Fitting a nanobody to ribosomal protein L30

A leucine on one of the target's helices sat in the middle of this binding site, with residues from the nanobody's loops and framework gathered around it. The target was 50S ribosomal protein L30 from a Deltaproteobacteria bacterium. All structures and binding outcomes here were computed, and none was measured in an experiment.

The target sequence: MASLIKVTLKRSLSKCTERQRATLQGLGLRRRGGTKVLMDTREIRGMVVLMQHMLDVERFDGEDALRDSARLRKARASA

The starting nanobody: EVQLVESGGGLVQPGGSLRLSCAASGRNIDLDLMGWFRQAPGKGRELVASIVAVNDRTYYPDSVEGRFTISRDNAKRMVYLQMNSLRAEDTAVYYCAALAFLSPDEPENYWGQGTQVTVSS

Folding the sequences together gives this model.
Amino acid sequence: MASLIKVTLKRSLSKCTERQRATLQGLGLRRRGGTKVLMDTREIRGMVVLMQHMLDVERFDGEDALRDSARLRKARASA
Amino acid sequence: EVQLVESGGGLVQPGGSLRLSCAASGRNIDLDLMGWFRQAPGKGRELVASIVAVNDRTYYPDSVEGRFTISRDNAKRMVYLQMNSLRAEDTAVYYCAALAFLSPDEPENYWGQGTQVTVSS
């Protein structure tokens, strides 16, 4: 089964260089709060590592998530 | 809600081909991951293909790789499964499934009703 990643952009693009913006655009991320699902490949992992300070990344099993997505829900922060 | 509706199942001889279709309707949201499962009598549901919406990357288990092809048409909100070189062991109910993130913390998954594929001499 394919290992997947959920990638969420956590920070504004205002301080990114043109190259950094292109990398985020290649991941399909355009604005803070955006979330995308990507296959965990060498190319995608390299882009994620390069920009990891701006991203929230969660690995998951695609088959399990298609069956039942409940485990992907984030636990609420302790108030 | 998103509704998934499969079509294209039927009876086919060994070595034959079928193309399954899955139409997404209802709530107009982007689906992040789509896939096909199958369930043979007395068995659990088995993933046979998946596709990632961002860049159309696909996955197949060994049992169907080279014979099955998943594809999609985003404009029509359709997902397809082309099944070639069919064998008796491919006989099952085939289900379309999808995953969407409504927000970063709100994953949802969806199932179709299934379509029967029977491969028999």

Numbering runs sequentially along each chain, without an antibody numbering scheme. That leucine, Leu66, was contacted by the binder's Leu33, Phe37, Ala97 and Asn109. Nearby, the binder's CDR2 and CDR3 loops reached across the target's strands. Each variant made one substitution in the incumbent, the best design up to that point.

Tyr59Arg, in CDR2, was predicted to leave complex formation unaffected. The tyrosine had hydrogen-bonded to the backbone of target Met1 and rested against Met1 and Ala2. Arginine lost the bond and Ala2 but reached target Met39, as did binder Val52. The exchange was apparently even, and tyrosine stayed.

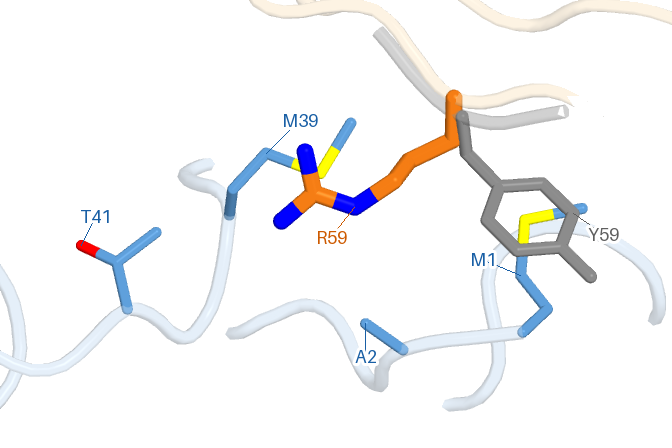
Tyr59Arg near target Met1, Ala2 and Met39, with the old side chain gray, the new one orange and target residues blue. These views use one predicted model apiece and draw its polar contacts as dashes; some don't hold up in repeat predictions, and the text doesn't count them.

The Asn109Asp variant, in CDR3, was predicted to bind less avidly than the incumbent. Asparagine had hydrogen-bonded to target Ser69 and to the backbone of Leu66, Arg67 and Ser69. Aspartate held on only to Ser69, probably because its side chain cannot donate hydrogen bonds, and it brought a negative charge close to target Asp68.

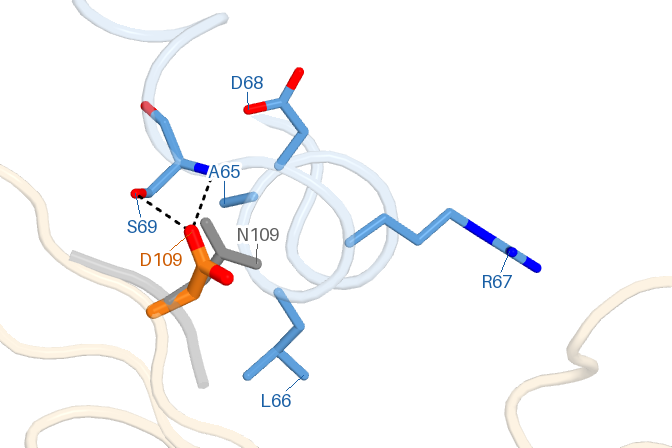
Asn109Asp beside target Leu66, Arg67, Asp68 and Ser69.

With Pro104Lys, in CDR3, the binder was expected to bind just as tightly. Lysine preserved proline's backbone hydrogen bond to target Lys6 and its contact with Thr8, adding a salt bridge to Asp56. Meanwhile, binder Asp105 lost touch with target Lys74, which may have offset the gain. Proline remained.

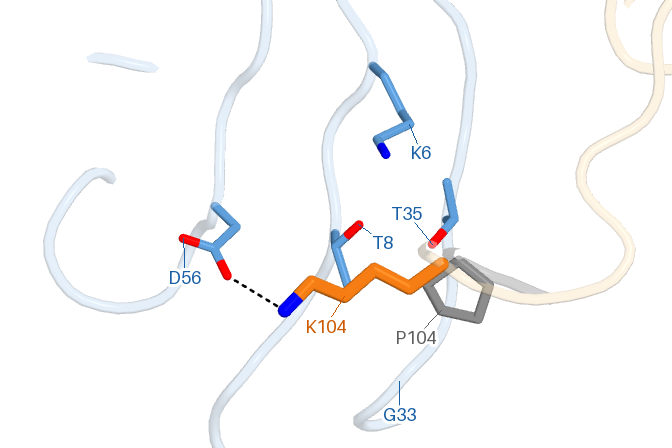
Pro104Lys near target Lys6, Thr8 and Asp56.

Val52Glu, in CDR2, was expected to raise affinity for the target. Valine had only grazed target Leu4, Val37, Leu38 and Met39, whereas glutamate settled against Leu38. No salt bridge appeared, so the benefit may have come from longer reach more than from charge. This variant became the incumbent.

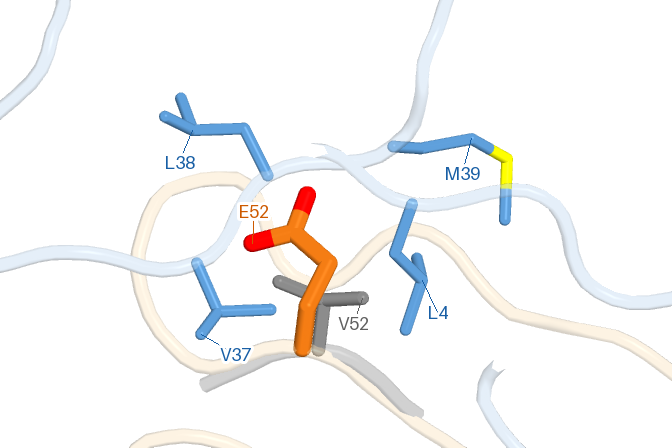
Val52Glu beside target Leu4, Val37, Leu38 and Met39.

Phe101Glu, in CDR3, was predicted to strongly disfavor complex formation. The ring had lain among target Lys6, Thr35, Val37 and Leu72, and without it the binder could not be placed reliably. Glutamate might seem a natural partner for Lys6, but this largely nonpolar patch probably needed a broad hydrophobic surface.

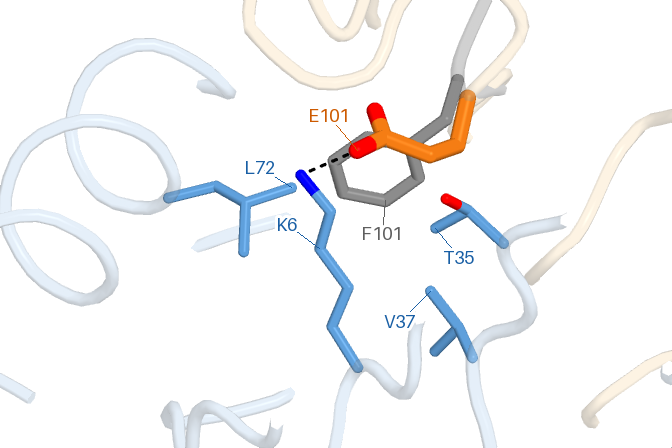
Phe101Glu among target Lys6, Thr35, Val37 and Leu72.

The Asn109Ala variant was predicted to bind far less avidly than the incumbent. Here asparagine had hydrogen-bonded to target Ser69 and the backbone of Ala65, Leu66 and Ser69. Alanine's methyl group can form no such bonds, and the modelled binding arrangement became uncertain. Together with the milder loss from aspartate, this suggested that the neutral amide was an anchor.

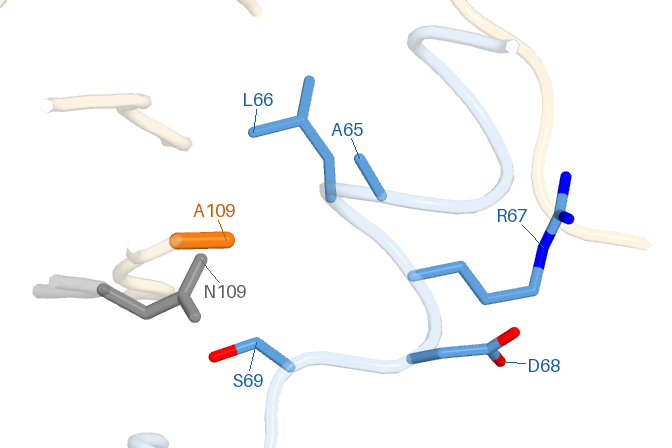
Asn109Ala beside target Ala65, Leu66, Asp68 and Ser69.

With Val54Asn, in CDR2, the binder was expected to bind much less tightly. Valine had nestled against target Lys36 and Leu38. Asparagine retained only Leu38, and binder Phe101 slipped away from target Thr35. A polar amide was probably a poor match for the hydrocarbon portions of these strand residues.

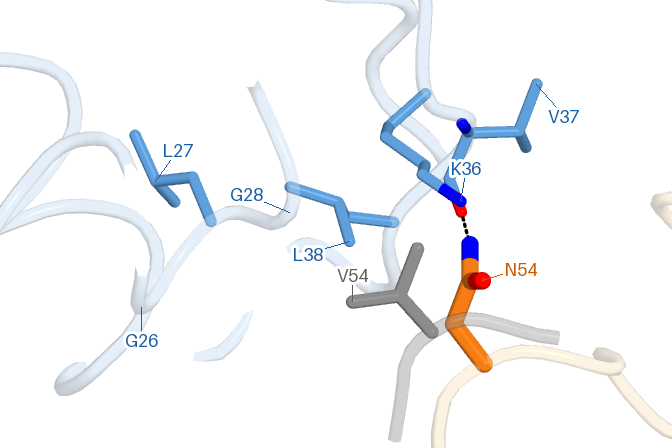
Val54Asn near target Lys36 and Leu38.

Leu99Lys, in CDR3, was expected to lower affinity sharply. In the incumbent, leucine made only glancing contact with target Phe60, Ala65, Leu66, Ser69 and Leu72, yet the variant yielded no dependable model of the complex. Those mostly nonpolar surroundings may have been a costly place for a charge.

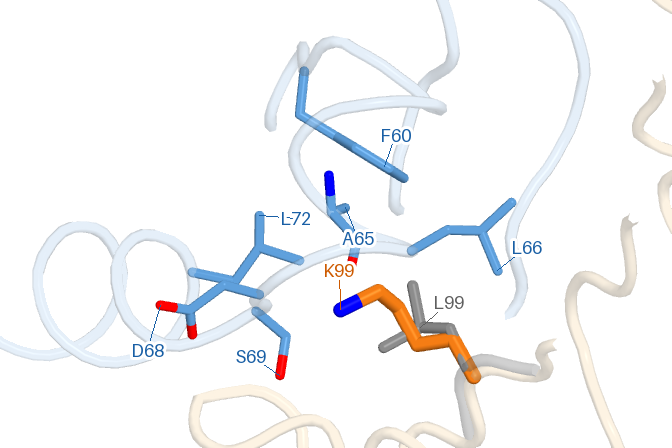
Leu99Lys, laid onto the earlier design's pose, near target Phe60, Ala65, Leu66 and Leu72.

Pro104Arg was predicted to weigh heavily against complex formation. The backbone hydrogen bond to target Lys6 and the Thr8 contact both vanished, leaving arginine just brushing Thr35. Lysine had been tolerated here, though before Glu52 arrived, so neither positive charge nor the loss of proline was a sufficient explanation. Arginine's bulkier tip may have displaced the loop.

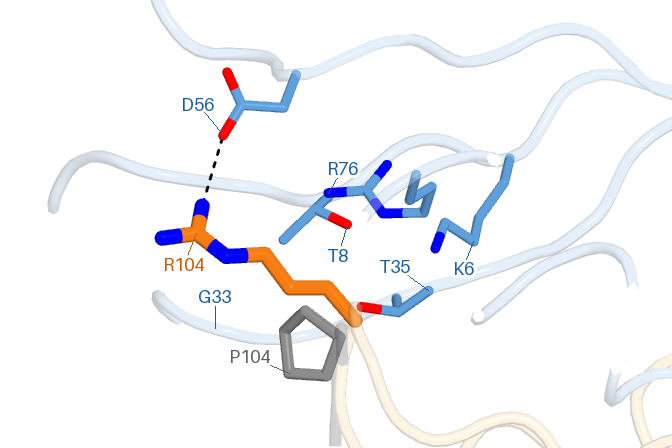
Pro104Arg near target Lys6, Thr8, Thr35 and Asp56.

The Leu99Val variant was predicted to bind much less avidly than the incumbent. Shortening the side chain beside target Phe60 and Leu66 again left the binder's placement unresolved. Since valine is nonpolar, charge could not account for both results at this position. Leucine's shape may have filled space or supported CDR3 in a way its light contacts did not reveal.

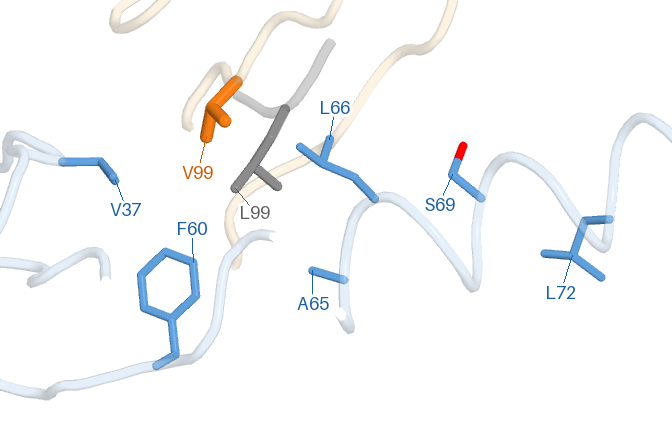
Leu99Val near target Phe60, Ala65, Leu66 and Leu72.

With Thr58Tyr, in CDR2, the binder was expected to bind far less tightly. Both side chains only skimmed target Met39. Elsewhere, binder Glu52 gained contact with Met39 and binder Asp105 formed a salt bridge with target Lys6, while binder Leu33 lost target Gly62. These shifts did not explain so large a drop.

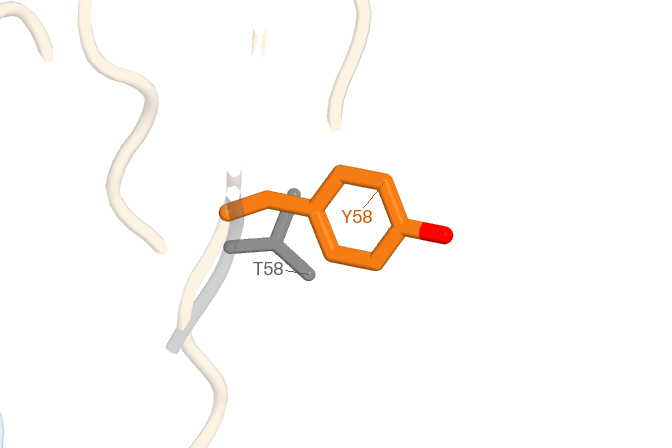
Thr58Tyr, with no target residue close enough to be drawn.

Val54Leu was expected to lower affinity for the target. Leucine kept target Leu38 and extended to Leu27 and Gly28, but gave up Lys36. It fared less badly than asparagine, consistent with a preference for nonpolar side chains, though its extra reach apparently could not replace valine's compact fit.

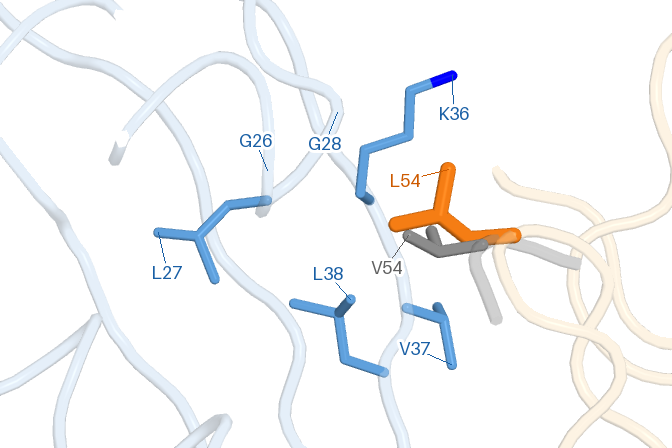
Val54Leu near target Leu27, Gly28, Lys36 and Leu38.

Met34Leu, in CDR1, was predicted to favor complex formation. Methionine and leucine alike had only marginal contact with target Leu66, so the interface offered no clear reason. This position usually faces into a nanobody's core, where leucine may have steadied the loop. Leu34 joined Glu52 in the new incumbent.

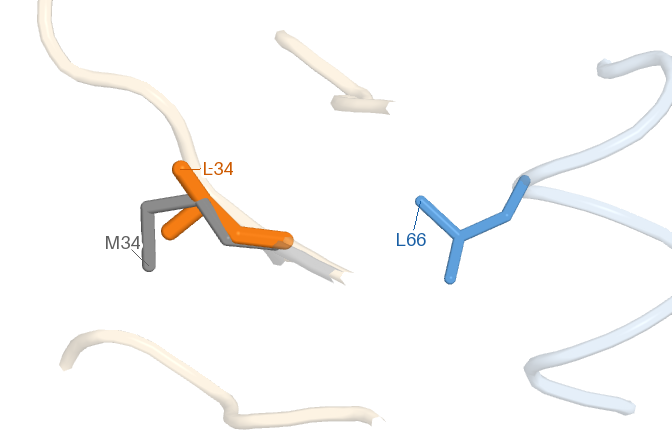
Met34Leu near target Leu66.

The Ala98Leu variant, at the base of CDR3, was predicted to bind far less avidly than the incumbent. The larger side chain remained at the fringe of target Leu66, and binder Leu47 lost a backbone hydrogen bond to target Glu63. The added bulk may have crowded the nanobody itself and shifted its binding face.

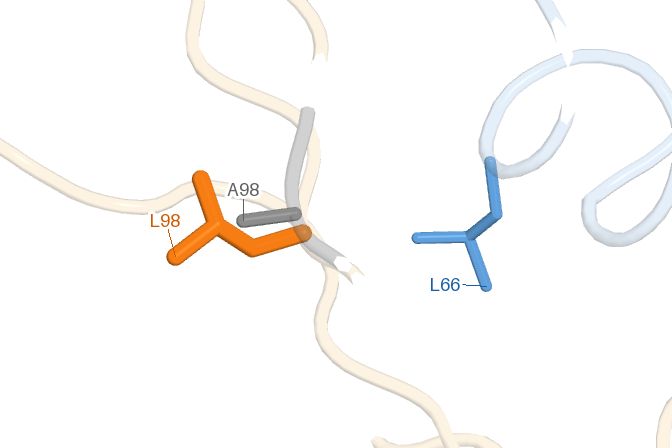
Ala98Leu near target Leu66.

With Pro107Gly, in CDR3, the binder was expected to bind less tightly. Proline had pressed against target Ser69, Leu72 and Arg73, with a backbone hydrogen bond to Arg73. Glycine offered only a backbone bond to Ser69, and among other shifts binder Phe101 lost target Leu72. The ring probably supplied both contact surface and loop stiffness.

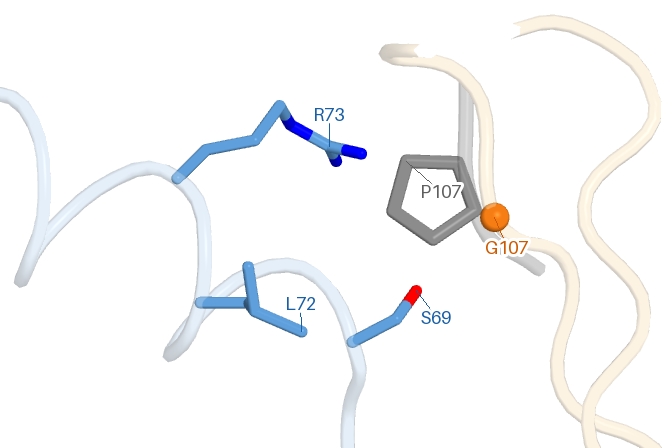
Pro107Gly beside target Ser69, Leu72 and Arg73.

Arg57Ser, in CDR2, was expected to leave affinity intact. Serine touched target Met39 as arginine had, and binder Glu52 picked up target Val37. Neither length nor positive charge seemed essential here, but with no clear gain the incumbent kept arginine.

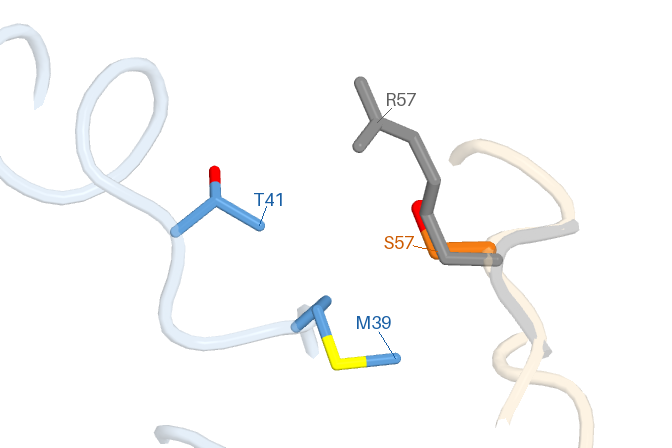
Arg57Ser near target Met39 and Thr41.

Ser50Leu, in CDR2, was predicted to promote complex formation. Serine had scarcely reached target Ala2 and Leu66. Leucine made firm contact with both and with Gly62, although binder Leu99 lost its contact with target Phe60. The larger nonpolar side chain plausibly filled a gap against the helix, and it was carried forward.

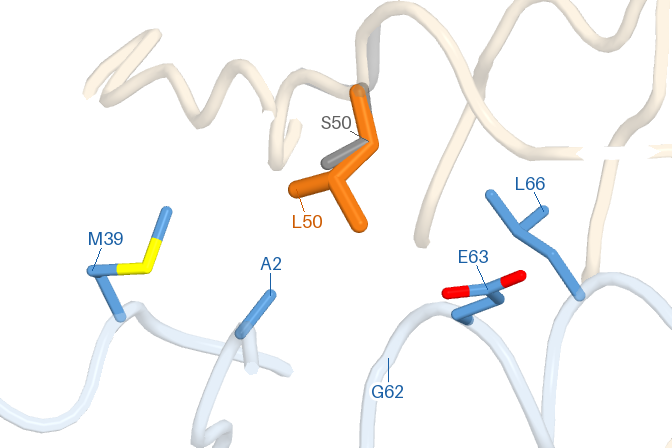
Ser50Leu among target Ala2, Gly62 and Leu66.

The Val54Pro variant was predicted to bind less avidly than the incumbent. Proline kept target Lys36 and Leu38 and added Val37, but binder Glu52 lost its hold on Leu38. The ring may have bent CDR2 enough to disturb that neighbor. Like asparagine and leucine, it seemed to fit this spot less well than valine.

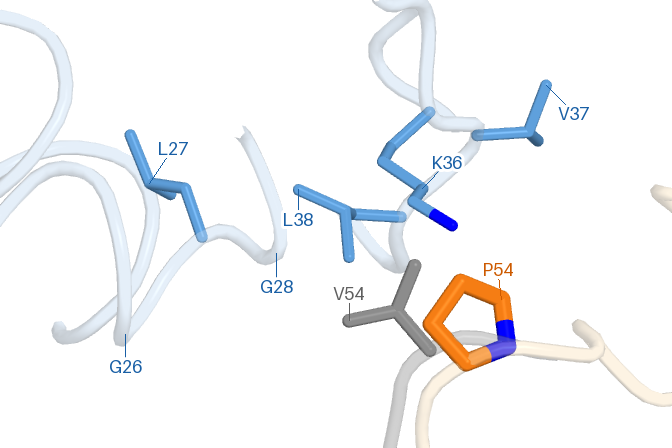
Val54Pro beside target Lys36, Val37 and Leu38.

With Glu106Lys, in CDR3, the binder was expected to bind about as tightly as before. Glutamate had made only faint contact with target Arg73, and lysine found no consistent partner. The side chain probably faced solvent, where reversing its charge mattered little. The incumbent stood.

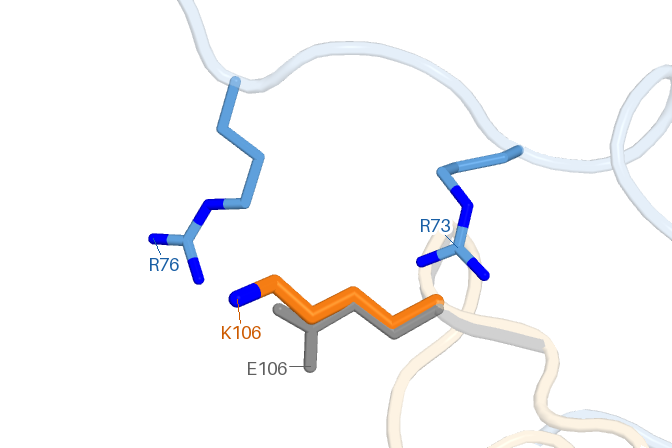
Glu106Lys near target Arg73 and Arg76.

The best design overall carried Met34Leu/Ser50Leu/Val52Glu. Its modelled interface was confident, and it was predicted to bind far better than the starting nanobody.

Its sequence: EVQLVESGGGLVQPGGSLRLSCAASGRNIDLDLLGWFRQAPGKGRELVALIEAVNDRTYYPDSVEGRFTISRDNAKRMVYLQMNSLRAEDTAVYYCAALAFLSPDEPENYWGQGTQVTVSS

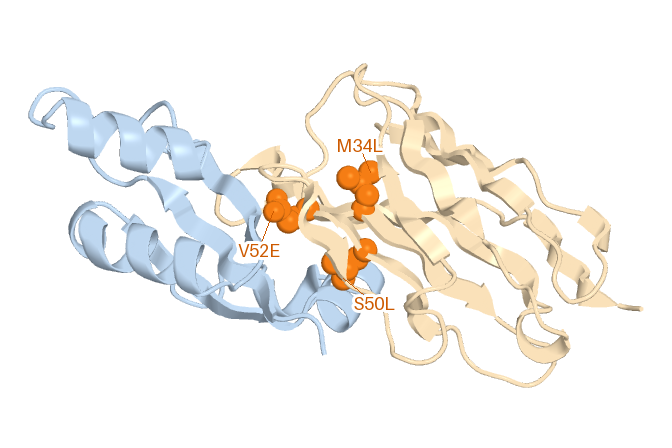
The final complex, with the target pale blue, the binder pale orange and the side chains that differ from the start shown as orange spheres.

The predictions favored a binder that covered target Leu66 with nonpolar side chains, adding Leu50 to the untested Leu33 and Phe37. In CDR3, they favored a large hydrophobic ring at 101 against target Val37 and Leu72, a neutral amide at 109 to bond with the helix backbone and Ser69, proline at 107, and leucine at 99 despite its light contacts. Along the target's strands, they favored compact valine at binder position 54 and the reach of glutamate at 52 toward Leu38. Leucine was also preferred at binder position 34, for reasons the contacts left open.

The predictions argued against charge at binder positions 99, 101 and 109, against trimming the side chains at 99, 107 and 109, against added bulk at 58 and 98, and against arginine at 104. Positions 57, 59 and 106 accepted the substitutions tried, as did 104 with lysine. A new salt bridge alone did not signal a predicted gain, and the preference throughout was for side chains that fitted the target closely while leaving their neighbors' hold on it largely undisturbed.